The target is a cold-shock domain (CSD) protein from Actinomycetes, possibly a single domain of a longer chain.

Target sequence: MVPATVYRWKPTNGTGVIRTDDGTYVWFHVSDLDGLRYADVHEGLPVEVVIDWTPQDKFECRAEHVRPPSPLSAP

Its site combines strand residues, many of them aromatic, with loops bearing both acidic and basic side chains. The binder is a 116-residue nanobody.

Starting sequence: EVQLVESGGGLVQPGRSLTLSCAASGFTVSGNNVGWYRQAPGKQRELVAAINGTRIRYADSVKGRFTISRDNAKNSIYLQMNSLRPEDTALYYCAARYVDEPEMYWGQGTQVTVSS

Computed backbone of the complex, before any changes:
């Protein structure tokens, strides 16, 4: 898991992009949400992400899991 | 218009080396994120090597054998592939993005075939 923030969110498509603290952009779909409610997702939401280095569309990687931040990873 | 054009692919015997090149136009390689991906038949495209800022990342399957580099003066990206194996057979894509933009630009790919 790496600490990250929701960068882009398209609720009509159920897709978005997460930016990790070290500058990686990770594509995600609502099915990748794990412990997060669809209604709570917004740009700027802190998350943790498990990265799958398989490209998705024009994105360099995609999420395997998108989870709430753990207390140890929170700023 | 951004274009990434790969070259240097071919048919080689196992244990041999190849150097792939990627010429960028309409995109500045210096200071940005660049990488090589590959797709074998019937498999998903996977990361091979990337330069992100000062960090270089390699897939575990190629560590110690492949080296990514760039030449900012020629606006080009390279992949030195040593000790090639049949498992390295794939279409190799150059990819790049600006550090503050999420979308990658992709080349058309160059075929590398490693066979006896």
């Amino acid at each position: 898991m790496v600490p990250a923030t929701v960068y882009r969110w398209k609720p009509t498509n159920g897709t978005g992009v997460i930016r990790t603290d070290d500058g990686t952009y990770v594509w995600f779909h609502v099915s990748d949400l794990d412990g997060l409610r669809y209604a709570d997702v917004h740009e700027g939401l802190p998350v943790e992400v498990v990265i799958d280095w398989t490209p998705q569309d024009k994105f360099e990687c995609r999420a395997e899991h998108v989870r709430p931040p753990s207390p140890l990873s929170a700023p | 218009e951004v274009q990434l054009v790969e070259s240097g692919g071919g048919l080689v015997q196992p244990g041999r080396s190849l150097t792939l090149s990627c010429a960028a136009s309409g995109f500045t390689v210096s200071g940005n994120n660049v990488g090589w991906y590959r797709q074998a038949p019937g498999k998903q495209r996977e990361l091979v090597a990337a330069i992100n800022g000062t960090r270089i990342r390699y897939a575990d399957s190629v560590k110690g054998r492949f080296t990514i580099s760039r030449d900012n003066a020629k606006n080009s990206i390279y992949l030195q592939m040593n000790s090639l194996r049949p498992e390295d057979t794939a279409l190799y894509y150059c990819a790049a993005r600006y550090v503050d933009e999420p979308e990658m630009y992709w080349g058309q790919g160059t075929q590398v075939t490693v066979s006896s």

All structures and outcomes described here are model predictions, plausible but untested by experiment. Numbering runs sequentially along each chain, and edits always refer to the binder.

At the outset, the binder's CDR3 loop lies against target Y7, Y25 and K58 through E60. Salt bridges join binder R97 to target E60, binder E103 to target R8, and R55 of CDR2 to target D22. Framework side chains cover the target loop from W53 to P55.

## Mutant 1: positions 100 and 102

Calculations indicate that D100→I/P102→F strongly disfavors complex formation relative to the starting design, the first incumbent. Within CDR3, D100 only grazes the target, whereas P102 nestles against target Y7, Y25 and F59. The mutant cannot be placed reliably. Phenylalanine may crowd this aromatic patch, but the edits are not separated.

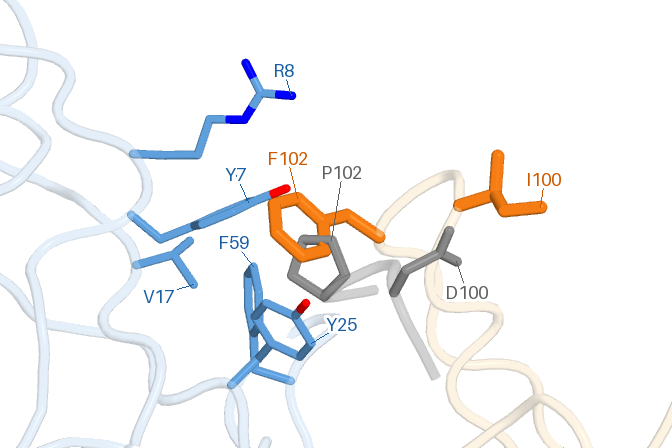
P102→F/D100→I near target Y7, Y25 and F59, with old side chains gray, new ones orange and target residues blue. In every panel, a dashed line is a polar contact in that particular model; some don't hold up in repeat predictions, and the text doesn't count them.

## Mutant 2: positions 57 and 99

R57→S/V99→L is a heavy loser in predicted binding. R57 in CDR2 rests on target W53, and V99 in CDR3 skims target Y25. No dependable complex emerges after the edits. Serine may be too short to cover the tryptophan, though the larger leucine could also interfere.

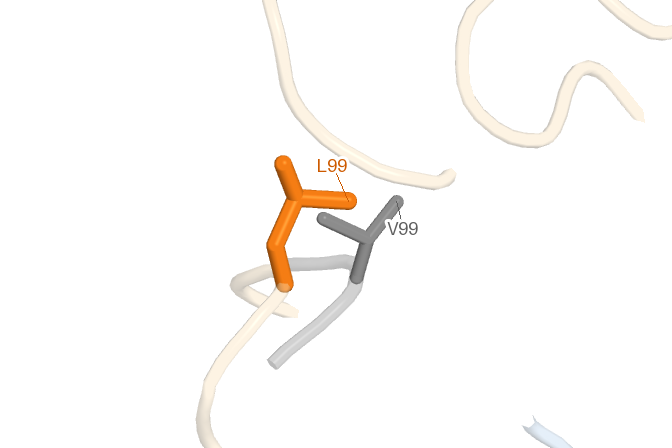
V99→L, with no target residue near enough to be drawn.

## Mutant 3: position 100

D100→S is expected to leave affinity essentially intact, and the incumbent stays. Serine, like aspartate, makes only glancing contact with target Y7 and Y25, which suggests that the negative charge contributes little here.

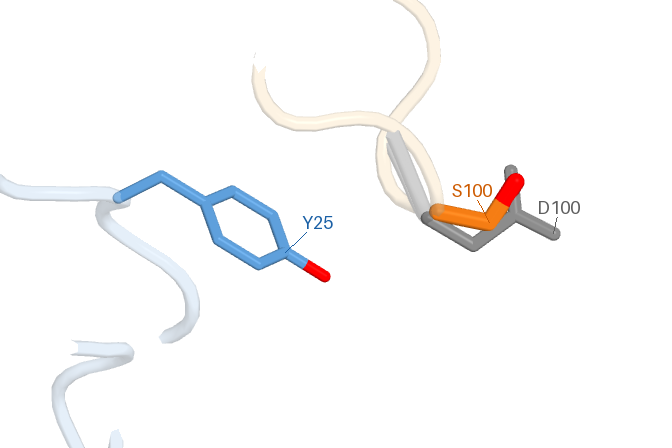
D100→S beside target Y25.

## Mutant 4: position 104

Given M104→L, the mutant is expected to surpass the incumbent in binding, and the edit is carried forward. This CDR3 residue keeps its main-chain hydrogen bond with target K58 and its packing against E60, while packing against K58 recedes. No new contact explains the gain; leucine, being less flexible, may cost less to immobilize.

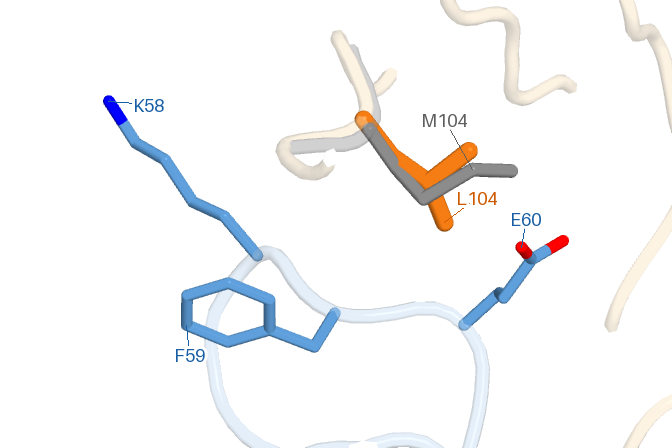
M104→L beside target K58, F59 and E60.

## Mutant 5: position 102

Calculations indicate that P102→M disfavors complex formation. Methionine retains contact with target Y7, Y25 and F59 and reaches V17, but leaves R8, which also loses its salt bridge to binder E103. Proline's ring restricts the backbone and may thereby hold the neighboring glutamate in position.

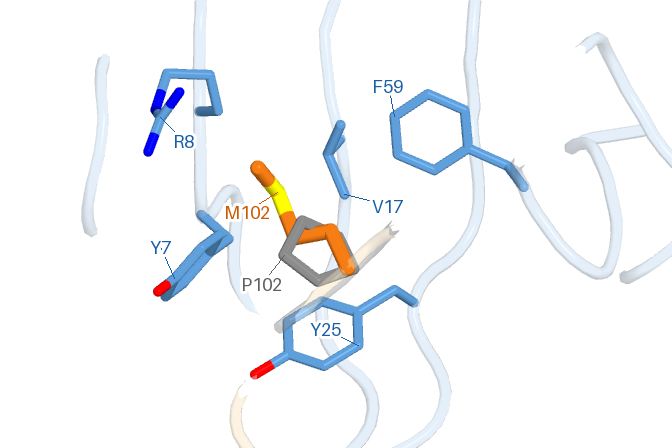
P102→M among target Y7, R8, V17, Y25 and F59.

## Mutant 6: position 103

E103→M counts as a loser for predicted binding. Methionine lies along target K58 and F59 as glutamate does, but cannot form the salt bridge with target R8. Since the packing survives, the missing charge is the likely cost.

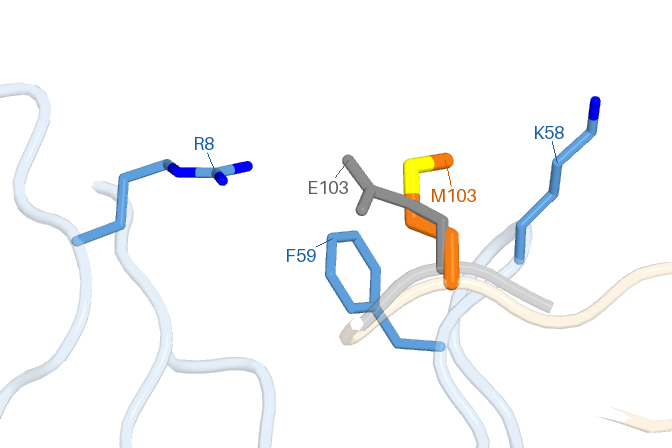
E103→M beside target R8, K58 and F59.

## Mutant 7: position 104

L104→D is expected to lower affinity sharply. Leucine sits against target E60 while its backbone bonds to target K58; with aspartate, the binding arrangement becomes uncertain. A carboxylate here would probably be repelled by E60 and costly to strip of water.

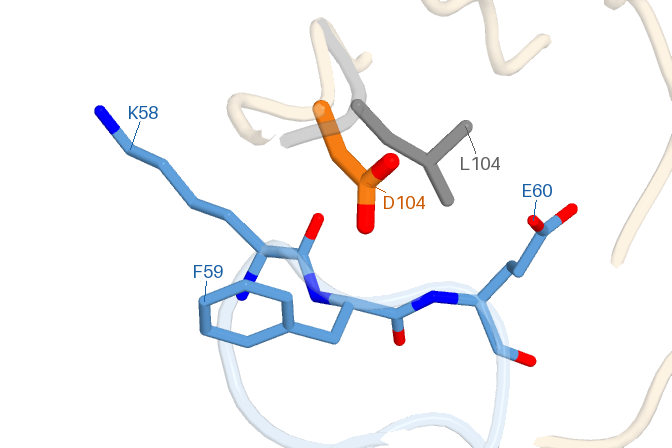
L104→D, laid onto the incumbent's pose, near target K58, F59 and E60.

## Mutant 8: positions 52 and 101

With N52→H/E101→I, the mutant is expected to bind better than the incumbent, and both edits are retained. In CDR2, histidine brushes target T24 as well as the E60 that asparagine approaches. In CDR3, isoleucine stays as marginal to target Y25 as glutamate. The new packing appears elsewhere, between binder R97 and target E60 and between binder P102 and target V17. The benefit may be indirect and cannot be assigned to either edit.

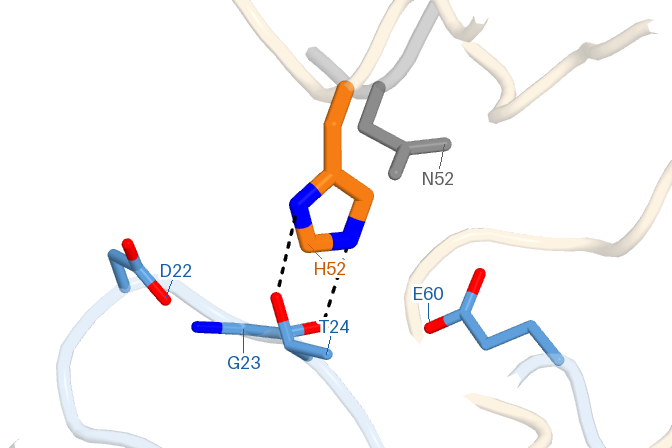
N52→H near target D22, G23, T24 and E60.

## Mutant 9: positions 97 and 100

By calculation, R97→K/D100→L strongly disfavors the complex. Binder D100 is peripheral, but R97 bonds to the backbone of target G23, leans on Y25 and pairs with E60. The mutant finds no convincing placement. Lysine keeps the charge without arginine's flat array of hydrogen-bond donors, a plausible cause, although leucine may contribute.

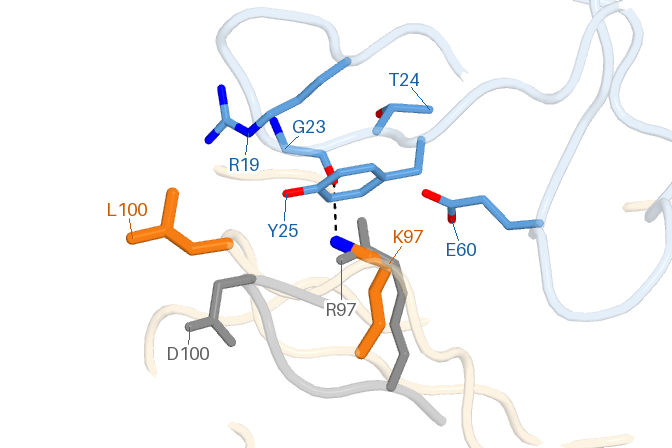
R97→K/D100→L near target G23, Y25 and E60.

## Mutant 10: positions 57 and 97

R57→S/R97→Y loses by a wide margin in predicted binding. The edits remove both the arginine covering target W53 and the one linking target G23, Y25 and E60, and the model cannot settle on a complex. Tyrosine cannot supply a salt bridge, but either loss could be responsible.

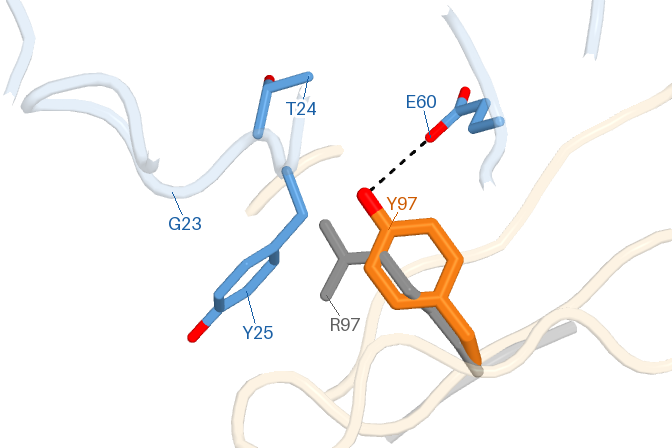
R97→Y beside target G23, T24, Y25 and E60.

## Mutant 11: positions 33 and 52

N33→Y/H52→N is expected to raise affinity, and this mutant becomes the incumbent. In CDR1, N33 scarcely reaches target G23, whereas tyrosine lies against target E60, taking over packing from binder Y37 and R97. The restored N52 replaces histidine's faint contacts with a hydrogen bond to the backbone of target G23, and binder V99 gains a backbone hydrogen bond to target Y25. Together, the edits seem to seat the loops better.

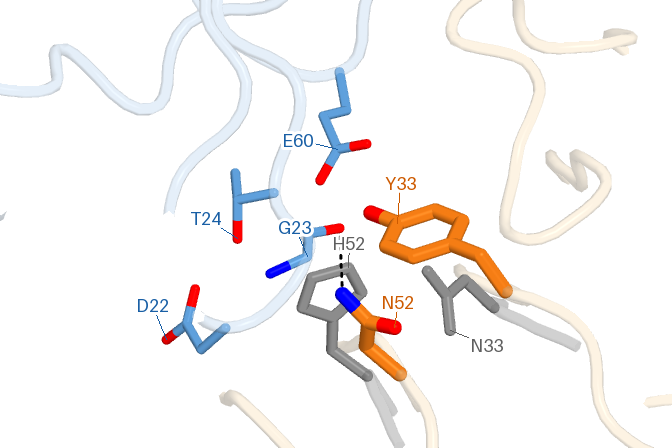
N33→Y/H52→N near target D22, G23, T24 and E60.

## Mutant 12: positions 33 and 103

Given Y33→H/E103→M, binding is expected to fall far short of the incumbent's. Histidine only grazes target E60, and methionine forfeits the salt bridge to target R8. Binder N52 shifts its hydrogen bond from target G23 to T24, while binder V99 and D100 lose backbone bonds to target Y25 and Y7. The drop exceeds that of E103→M alone in an earlier incumbent, suggesting that both edits matter.

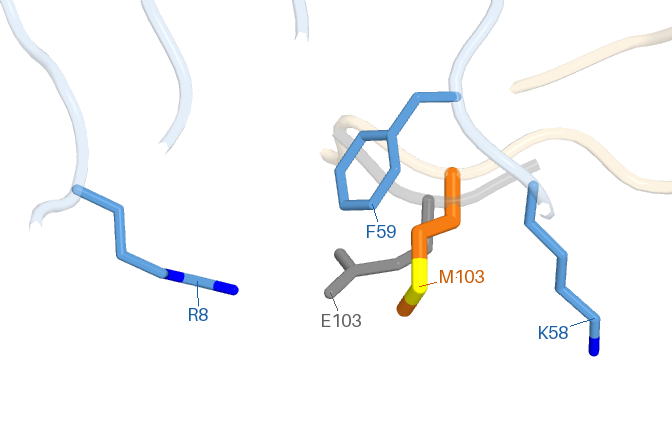
E103→M near target R8, K58 and F59.

## Mutant 13: positions 102 and 104

Calculations indicate that P102→Y/L104→K greatly disfavors complex formation. Proline fits among target Y7, R8, V17, Y25 and F59, and leucine against target K58 and E60. Their replacements yield no trustworthy structure of the complex. Tyrosine may be too bulky, and lysine brings a like charge toward target K58.

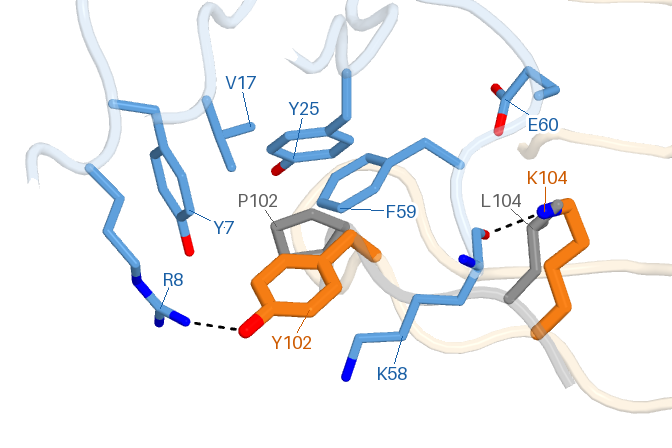
P102→Y/L104→K near target Y7, Y25, K58, F59 and E60.

## Mutant 14: positions 33 and 104

Y33→H/L104→V comes out a loser for modelled binding. Valine preserves the main-chain bond to target K58 but shifts packing from K58 to F59. Histidine gives up target E60, binder N52 again switches to target T24, and binder V99 loses its bond to target Y25. These recurring changes point toward position 33 without clearing valine.

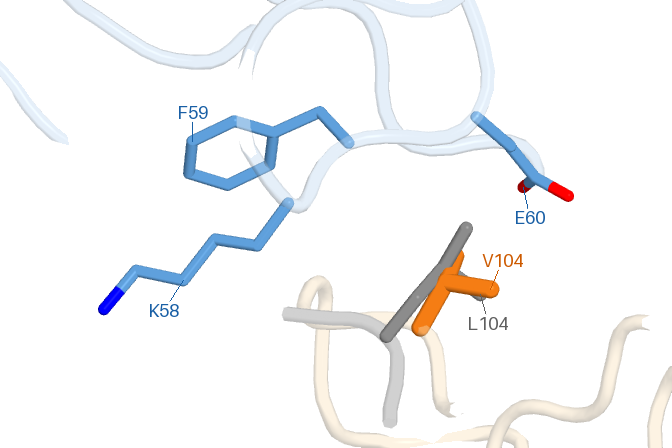
L104→V beside target K58, F59 and E60.

## Mutant 15: positions 57 and 100

R57→Y/D100→Y is expected to lower affinity greatly. Binder Y100 maintains the backbone hydrogen bond to target Y7, but Y57 hardly meets target W53, which arginine covers. A flexible cation may suit that indole ring better, although this modest contact change does not fully explain so large a loss.

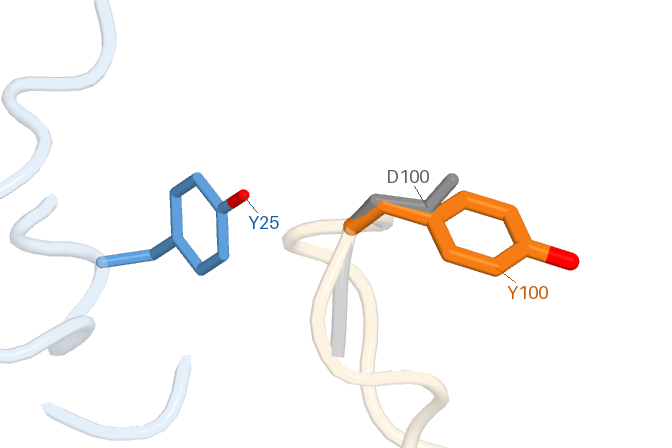
D100→Y beside target Y25.

## Mutant 16: position 101

Given I101→W, the mutant is expected roughly to equal the incumbent in binding, so isoleucine stays. Tryptophan skirts target Y7 and R8 in addition to Y25, without settling against them. Backbone bonds from binder V99 and D100 disappear at little net cost, so they may be dispensable.

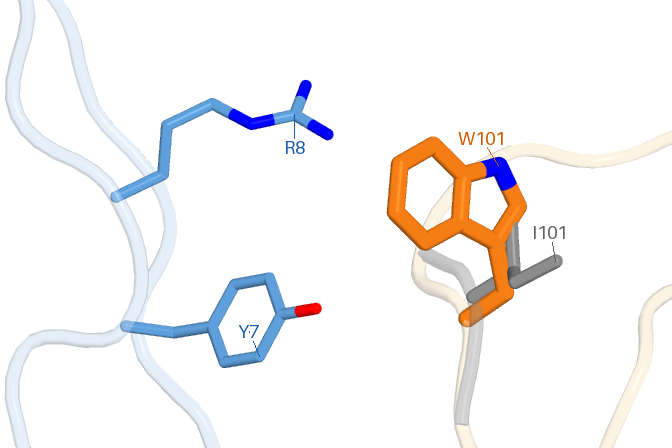
I101→W near target Y7 and R8.

## Mutant 17: position 52

By calculation, N52→D disfavors the complex. Asparagine hydrogen-bonds to the backbone of target G23. Aspartate has nearly the same shape, but lacks the amide donor and places a negative charge near target E60. The lost bond and the repulsion probably both count.

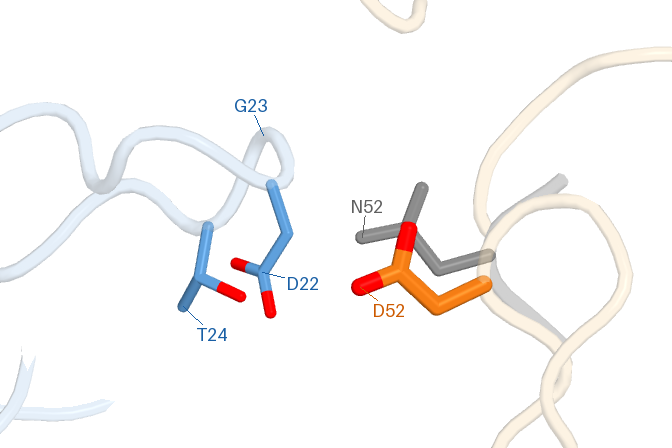
N52→D beside target D22, G23 and T24.

## Mutant 18: positions 33 and 100

Y33→N/D100→S is a loser in predicted binding. Asparagine relinquishes target E60, serine lacks the backbone bond to target Y7, and hydrogen bonds from binder N52 and V99 also vanish. Because D100→S alone is neutral in the starting design, loss of the tyrosine is the likelier cause.

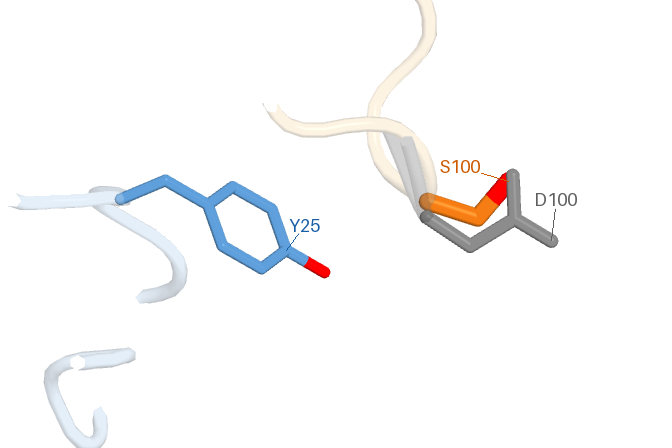
D100→S near target Y25.

## Mutant 19: positions 101 and 103

I101→W/E103→Y is expected to reduce affinity steeply. Tryptophan remains marginal to target Y25. Tyrosine still lies against target K58 and F59, but offers R8 a hydrogen bond in place of a salt bridge, and binder D100 loses its bond to target Y7. With I101→W neutral by itself, replacing the glutamate probably does most of the harm.

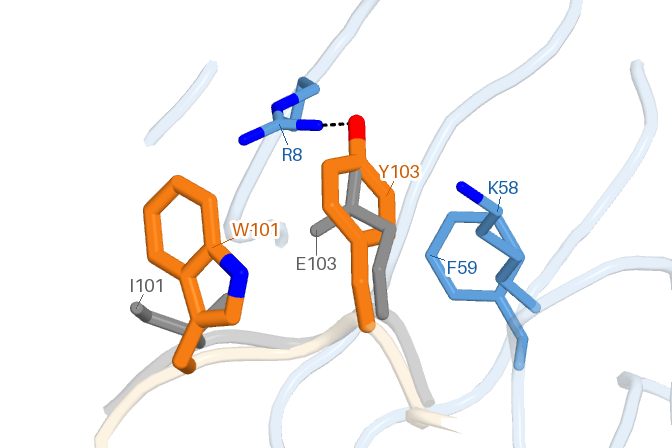
I101→W/E103→Y near target R8, K58 and F59.

## What the target asks of a binder

The best design is mutant 11, which differs from the start by N33→Y/E101→I/M104→L. It is predicted to bind far better, and its interface is modelled with confidence.

Final sequence: EVQLVESGGGLVQPGRSLTLSCAASGFTVSGNYVGWYRQAPGKQRELVAAINGTRIRYADSVKGRFTISRDNAKNSIYLQMNSLRPEDTALYYCAARYVDIPELYWGQGTQVTVSS

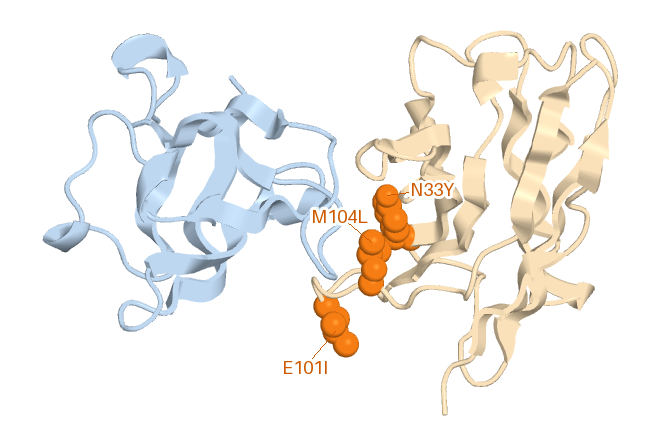
The final complex, target pale blue and binder pale orange, with side chains that differ from the start as orange spheres.

The predictions favor a CDR3 that matches the site in both charge and shape. Binder R97 pairs with target E60, and binder E103 with target R8. A compact proline at 102 fits the patch formed by target Y7, Y25 and F59, while leucine at 104 supplies nonpolar packing beside a main-chain bond to target K58.

Around this core, the favored binder has tyrosine at 33 against target E60, a neutral hydrogen-bond donor at 52 for target G23, and arginines at 55 and 57 for target D22 and W53. Framework Y37, Q44, R45 and W106 cover target T54 and P55. These framework residues and R55 are never varied, and the evidence for positions 33, 57 and 97 comes only from paired edits.

There is some latitude at the margins, where binder position 100 accepts serine and 101 tryptophan. The predictions advise against acidic side chains at 52 or 104, near target E60, against larger residues at 102, and against uncharged replacements at 103, even those that preserve its packing.